Substitutions in a minibinder against a TIGR02391 family protein

The target is a TIGR02391 family protein from Actinomycetes.

Target sequence: MADRFSWDDRWQIEQDVNAAIGMLRDWRDVEENLGPGGPSLYAAHLHPWVWGAAATFWDAGHYREAVAQAARSISAHTQSKLGRTDISEGNLLKQAFSKEDPKPGAPRLRFPGDRNTETWRSRQEGAVAFAFGCYTGIRNVATHEHTLDWDEQEAFEYLAAFSVLARWVDECMVESIAGP

Starting binder: RRRSPRADFLLEILEAFEDFLENGGDSAPFEAVVDRMREAVIEATGGDEDAWERFDLDSPEAARVFEELAEQR

In silico complex, binder last:
């Protein structure tokens, strides 16, 4: 039997990641399996921070705005979790998931597991890379490139990506050092 | 109904992460994706080896780096 600690932690993370990958790979299969309400019915599987922020705009057909609101929601929840308001969004998430030790005013998000392993370090660095893609590649584009119209499928793929990021923030513990 | 280059690149990251998490997973493919991103940032900043830690994700340079990474797929 594999390490029970590793199995429990990996199972939860794997289910979240597999759901997001399924959404990204074949939205058409989701629509066919869930019927005409496809993405809306599948939205129950999105992290509450994401769908809670996106739903009103999504239901009104404002897909780009729905994605932007999900990104803002994750940033706000991360700010609240870390007690930090001096930076936001991509730069916040990048600093939050950094594998470097915390500094006064710069607490860290920490995945569970043995921090002396290459696996743990890769999770921290991977989260930084993913946050870069989500905020630089999607969120900032939504704000600055108003000529891009995202259809429902493309926008839902982006919500799925942000849902993964939200789950990672949500599951991490906070490591901090006392400030002045 | 094709995924955009942006969605494809995010999927590449997630798939590397999934492979890493499954059945005796090897972190090397995930590390390779991260290294590719880090090297692109270093190159965009004129070879600044410390750029990754200080790189402003809201900058025009960051946007260009991401587009280049996404288009390489």
């Amino acid at each position: 039997m594999a390490d029970r600690f590793s199995w429990d932690d990996r199972w939860q993370i794997e289910q979240d990641v597999n759901a997001a990958i399924g959404m990204l790979r074949d939205w058409r299969d989701v629509e066919e399996n869930l019927g005409p309400g496809g993405p809306s019915l599948y939205a129950a599987h999105l992290h509450p921070w994401v769908w809670g922020a996106a739903a009103t705009f999504w239901d009104a057909g404002h897909y780009r705005e729905a994605v932007a609101q999900a990104a803002r929601s994750i940033s706000a929840h991360t700010q609240s979790k870390l007690g930090r308001t001096d930076i936001s969004e991509g730069n916040l998430l990048k600093q939050a998931f950094s594998k470097e030790d915390p500094k006064p005013g710069a607490p860290r998000l920490r995945f569970p597991g043995d921090r002396n392993t290459e696996t743990w370090r890769s999770r921290q660095e991977g989260a930084v890379a993913f946050a870069f893609g989500c905020y630089t590649g999607i969120r900032n584009v939504a704000t600055h490139e108003h000529t891009l119209d995202w259809d429902e499928q493309e926008a839902f793929e982006y919500l799925a990506a942000f849902s993964v990021l939200a789950r990672w923030v949500d599951e991490c513990m906070v490591e901090s050092i006392a400030g002045p | 109904r094709r995924r955009s280059p942006r969605a494809d690149f995010l999927l590449e990251i997630l798939e590397a992460f999934e492979d890493f998490l499954e059945n005796g997973g090897d972190s090397a493919p995930f590390e390779a994706v991260v290294d590719r991103m880090r090297e692109a940032v270093i190159e965009a900043t004129g070879g600044d080896e410390d750029a990754w830690e200080r790189f402003d994700l809201d900058s025009p340079e960051a946007a260009r780096v991401f587009e280049e990474l996404a288009e390489q797929r």

All structures and rankings here are computed predictions, and none has been tested experimentally.

Candidate 1. L14V/D56E/L57K ranks far worse than the starting sequence. Binder Leu14, in helix 1, sits against target Ile21, Phe130 and Val164. In a binder loop, Asp56 hydrogen-bonds to target Asn91, and Leu57 lies against target Gly90, Lys94 and Phe132. The candidate cannot be placed reliably, perhaps because valine underfills one nonpolar site while lysine brings charge into another.

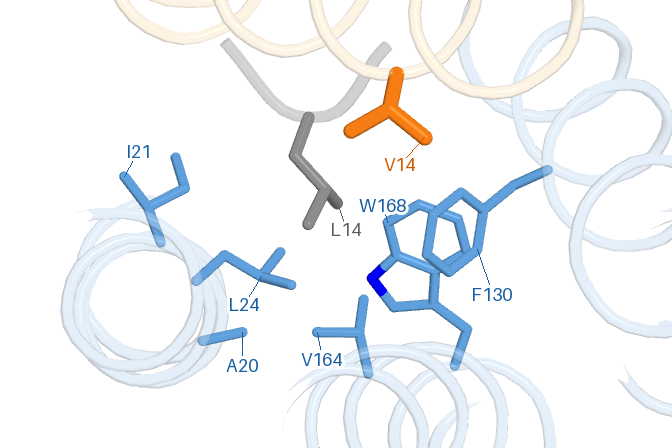
L14V overlaid on the parent's pose near target Ile21, Phe130 and Val164, with the old side chain gray, the new one orange and target residues blue. In every panel, a dashed line is a polar contact in that particular model; a bond that most other predictions lack is treated as absent in the text.

Candidate 2. F55I ranks better and becomes the parent sequence. This binder loop position hydrogen-bonds to target Lys94 through its backbone with either side chain. Elsewhere, binder Arg6 gains contact with target Ile138, and binder Trp52 loses its backbone bond to Lys94. These shifts do not clearly explain the gain.

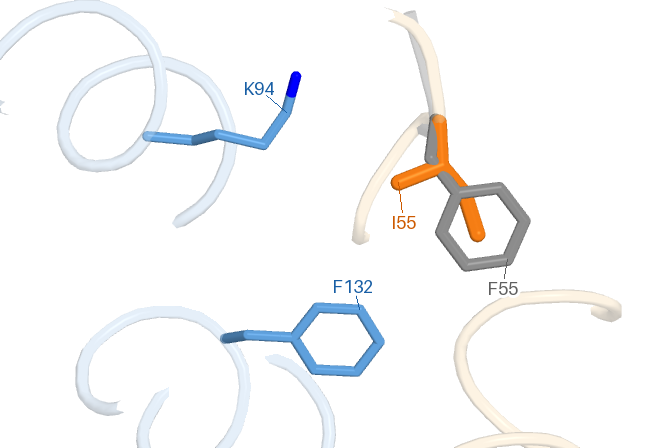
F55I beside target Lys94 and Phe132.

Candidate 3. With L57F, the ranking is about level, so the parent sequence stays. The ring keeps leucine's contacts with target Gly90, Lys94 and Phe132 and also reaches Ala131, but the backbone bond to target Asn140 disappears. The site appears to accept a larger hydrophobic residue without rewarding it.

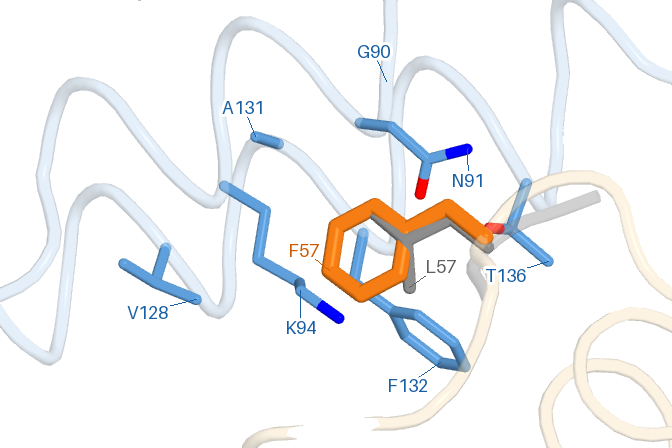
L57F among target Gly90, Lys94, Ala131 and Phe132.

Candidate 4. E18Q/M37I/L57F ranks better and is carried forward. In binder helix 1, Gln18 trades glutamate's salt bridge with target Arg25 for a hydrogen bond to target Asn18. In helix 2, Ile37 keeps methionine's contact with target Phe132 but not Ala129. Binder Phe57 again reaches target Ala131, now retaining the Asn140 bond. Since L57F alone is neutral, the gain probably needs at least one of the other substitutions.

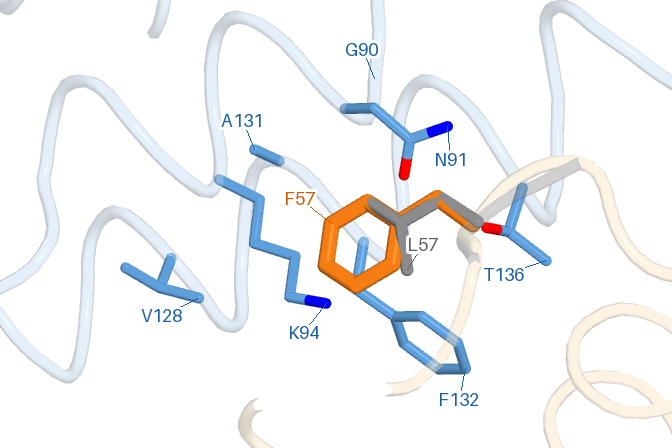
L57F with target Asn91, Lys94, Ala131, Phe132 and Thr136.

Candidate 5. L10H/L11E/E53T falls to a far worse rank. In the parent sequence, Leu10 covers target Phe130, Gly133 and Ile138, Leu11 meets target Leu24 and Arg25, and Glu53 bonds to target Lys94 through its backbone. No dependable binding arrangement emerges. Making two neighboring leucines polar is a plausible cause, though E53T cannot be excluded.

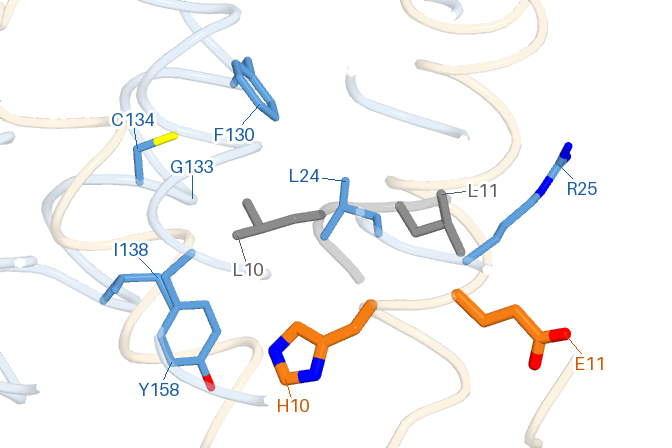
L10H/L11E overlaid on the parent's pose near target Leu24, Arg25, Phe130 and Ile138.

Candidate 6. F20A leaves the ranking essentially unchanged and is not kept. Binder Phe20, late in helix 1, rests against target Thr119 and Ser122, whereas alanine makes no persistent contact. The ring's contact with these small polar residues seems dispensable.

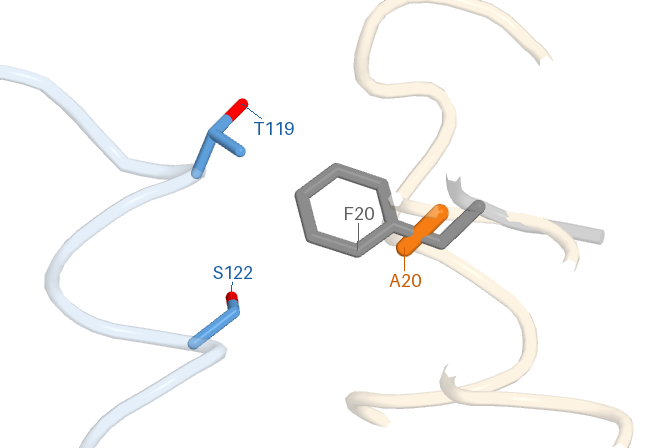
F20A beside target Thr119 and Ser122.

Candidate 7. L14M/F66N ranks far worse. Binder Leu14 normally fits among target Ile21, Phe130, Val164 and Trp168, while Phe66, in helix 3, covers target Phe132, Gly133 and Gly137. The candidate has no well-defined position on the target. Glycines leave a flat helical surface that suits a ring better than a small amide, but the more flexible methionine may also contribute.

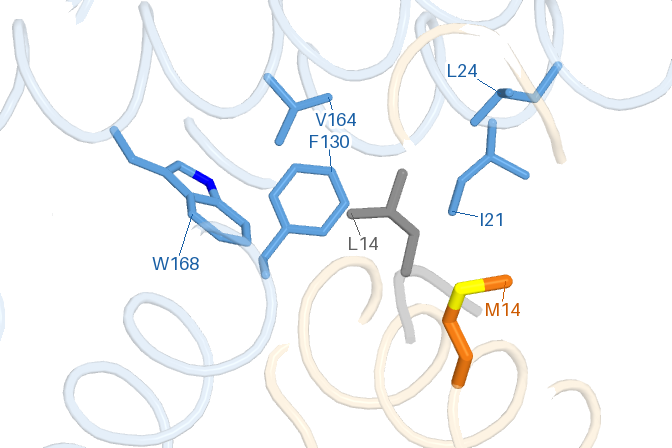
L14M overlaid on the parent's pose among target Ile21, Phe130, Val164 and Trp168.

Candidate 8. R1M/A62S ranks worse than the parent sequence. At the binder's N-terminus, arginine only grazes target Gln153, and methionine grazes that residue and Arg28. In helix 3, Ser62 stays as lightly engaged with target Phe132 and Thr136 as alanine is. Such faint contacts leave the decline unexplained.

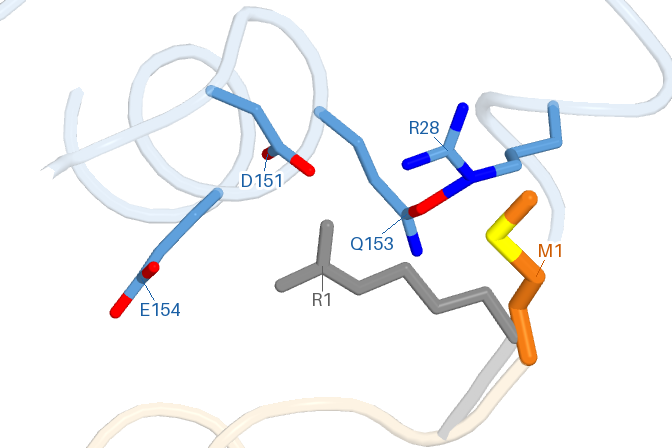
R1M near target Arg28 and Gln153.

Candidate 9. For R1N/R6M/E31R, the ranking is worse. Binder Asn1 has no lasting target contact. Met6 stays against target Ile138 and Tyr158 but loses arginine's hydrogen bond to the target Gly137 backbone and its contact with Val141. In binder helix 2, Arg31 turns a like-charge approach to target Glu118 into a salt bridge. The losses at position 6 may outweigh that improved pairing.

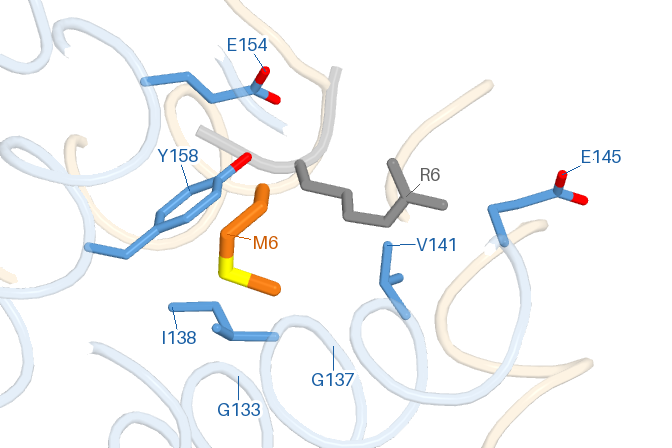
R6M near target Gly137, Ile138, Val141 and Tyr158.

Candidate 10. R1T ranks about the same, and the parent sequence is retained. Threonine gives up the binder's faint contact with target Gln153 at no apparent cost. This suggests, without proving it, that the declines in candidates 8 and 9 arise away from position 1.

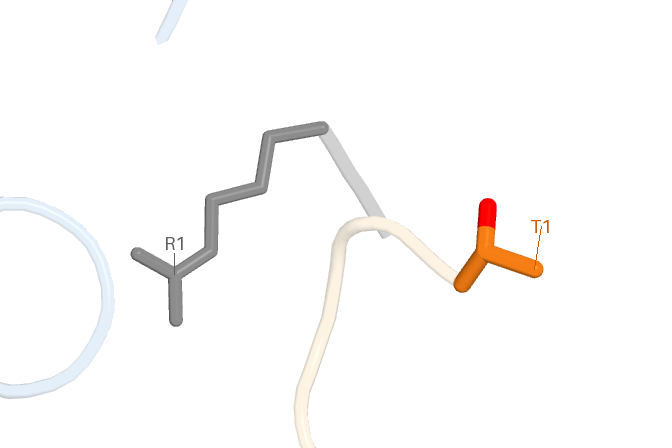
R1T with the parent overlaid on the new pose and no target residue close enough to draw.

Candidate 11. L11Q/I55W comes out far worse. Binder Gln11 still meets target Leu24 but loses Arg25. Binder Trp55 keeps the backbone bond to target Lys94 and adds contact with Phe132. Meanwhile, binder Leu14 loses target Trp168, and binder Phe57 loses target Ala131. A polar residue in helix 1, extra bulk in the loop, or both may disturb the neighboring hydrophobic contacts.

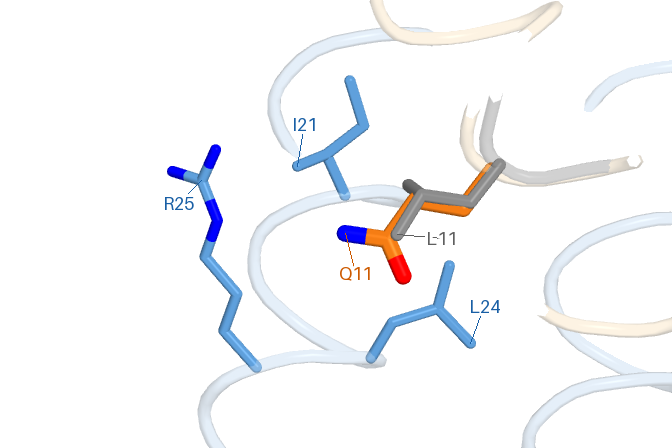
L11Q beside target Ile21, Leu24 and Arg25.

Candidate 12. F20Q ranks far worse. The binder's ring against target Thr119 and Ser122 gives way to an amide, and the complex can no longer be modelled with confidence. Because alanine is tolerated here, losing the ring cannot be the whole explanation. A longer polar side chain may be unfavorable, but the contacts do not show why.

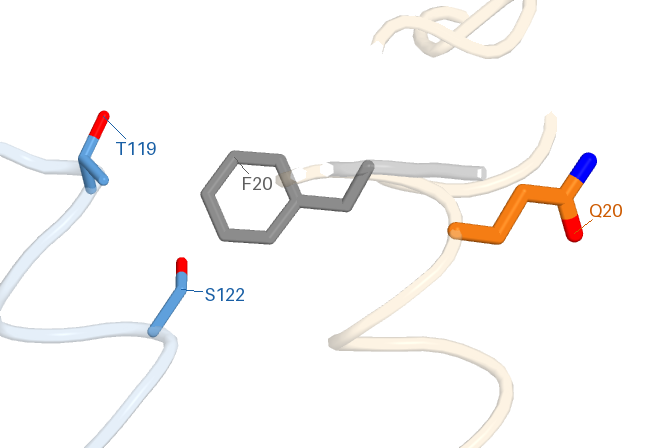
F20Q overlaid on the parent's pose beside target Thr119 and Ser122.

Candidate 13. L10E/L14I/E31I also ranks far worse. The binder adopts a different pose: Glu10 hydrogen-bonds to target Asn140, Ile14 moves to target Gly137 and Val141, and Ile31 brushes target Ala129. Positions 10 and 14 both leave target Phe130. The cost of burying a carboxylate there could drive the move, although no substitution is isolated.

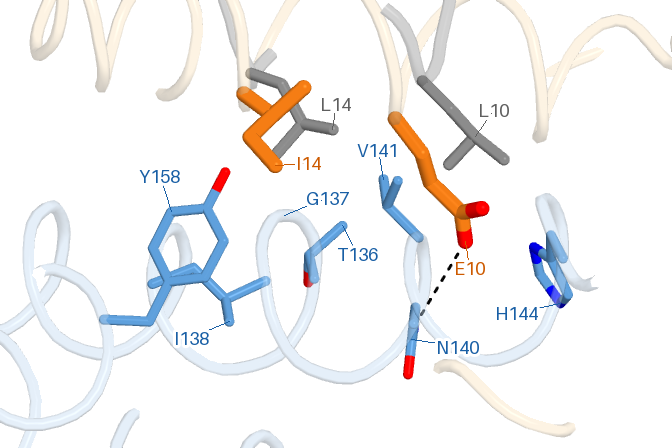
L10E/L14I with the parent overlaid on the new pose, near target Gly137, Asn140 and Val141.

Candidate 14. F17Y/F30D/A63L yields a far worse ranking. In the parent sequence, Phe17 lies against target Arg123 and Trp168, Phe30 covers target Ser122 and Gly126, and Ala63 just reaches target Thr136. The candidate finds no reliable placement. Replacing a ring with aspartate over a glycine is a likely liability, but the added hydroxyl or the bulkier leucine could also interfere.

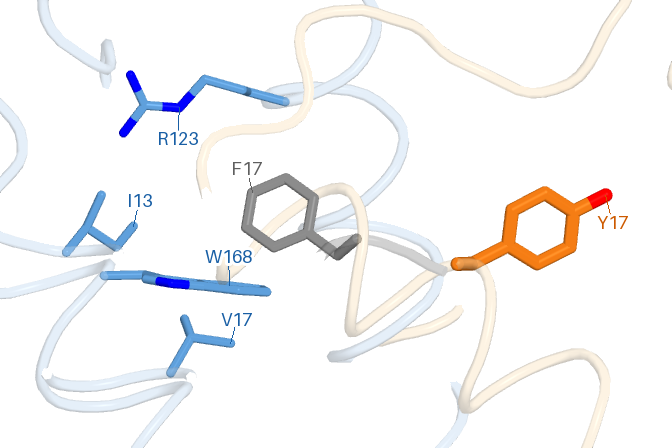
F17Y overlaid on the parent's pose near target Arg123 and Trp168.

Candidate 15. R6N/F57M ranks far worse than the parent sequence. Binder Asn6 keeps the bond to the target Gly137 backbone but no longer reaches Val141 or Tyr158. Binder Met57 preserves the loop's backbone bonds but loses target Ala131, and binder Asp58 comes near the like-charged target Glu89. Leucine at 57 does without Ala131 too, so the shorter side chain at 6 is the stronger suspect.

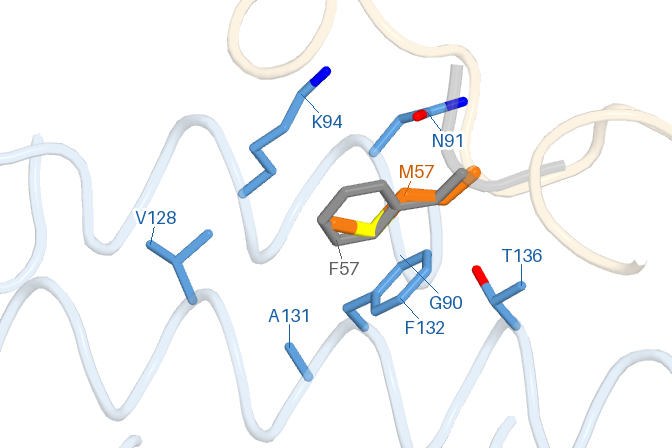
F57M among target Gly90, Lys94, Ala131 and Phe132.

Candidate 16. I13L/V34L ranks better and becomes the parent sequence. Binder Leu13 keeps isoleucine's contact with target Phe130. In binder helix 2, Leu34 lightly meets target Glu125 and Ala129, where valine brushes Gly126 and Ala129. Binder Arg38 gains a salt bridge to target Glu125, and binder Glu31 no longer sits close to target Glu118. Leucine favors helices more than either beta-branched residue, so the gain may reflect better-seated helices.

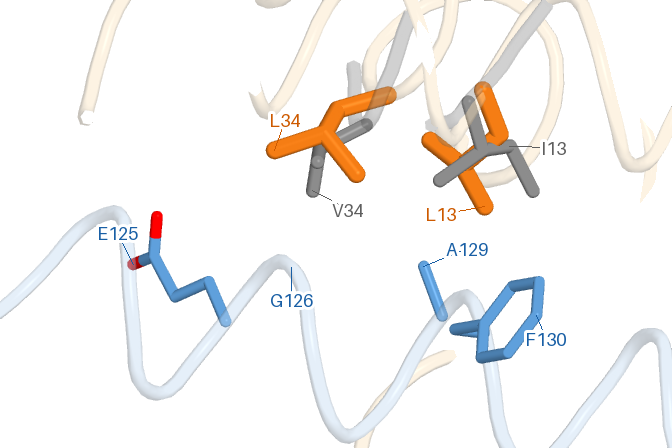
I13L/V34L near target Glu125, Gly126, Ala129 and Phe130.

Candidate 16 is the best design overall. It carries I13L/E18Q/V34L/M37I/F55I/L57F, has a confidently predicted interface and ranks far better than the starting sequence.

Final binder: RRRSPRADFLLELLEAFQDFLENGGDSAPFEAVLDRIREAVIEATGGDEDAWERIDFDSPEAARVFEELAEQR

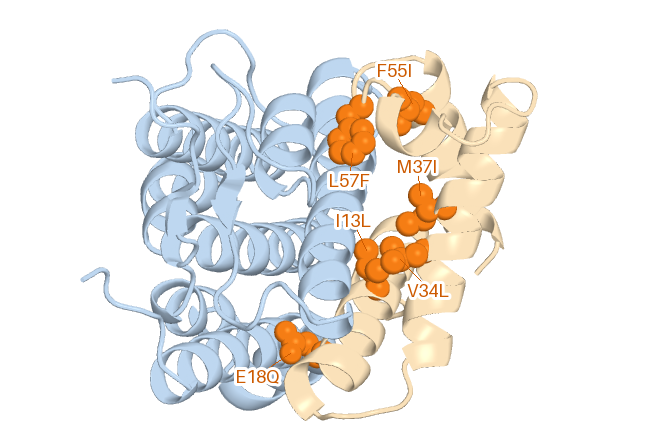
The final complex, with the target pale blue, the binder pale orange and side chains that differ from the start as orange spheres.

The predictions favor a continuous hydrophobic face on binder helix 1: leucines at 10, 13 and 14 around target Phe130, Leu11 against target Leu24, and Phe17 against target Trp168. Binder Phe30 and Phe66 cover glycine-bearing stretches of target helix, while Ile37, Trp52 and Phe57 surround target Phe132. Leucine serves about as well as phenylalanine at 57, and isoleucine is preferred to phenylalanine at 55.

The favored designs also keep polar anchors. The binder loop uses its backbone to bond to target Asn91, Lys94 and Thr136. Binder Arg6 combines a bond to target Gly137 with enough length to reach Val141 and Tyr158, and binder Glu15 and Arg38 pair with target Arg25 and Glu125. Binder position 1 tolerates threonine, and position 20 tolerates alanine.

The predictions argue against glutamine at binder position 20. They also disfavor polar or charged residues at 10, 11, 30, 57 and 66, and replacing Arg6 or Leu14, though that evidence comes only from combined substitutions. Conservative changes that leave the hydrophobic face intact fare best.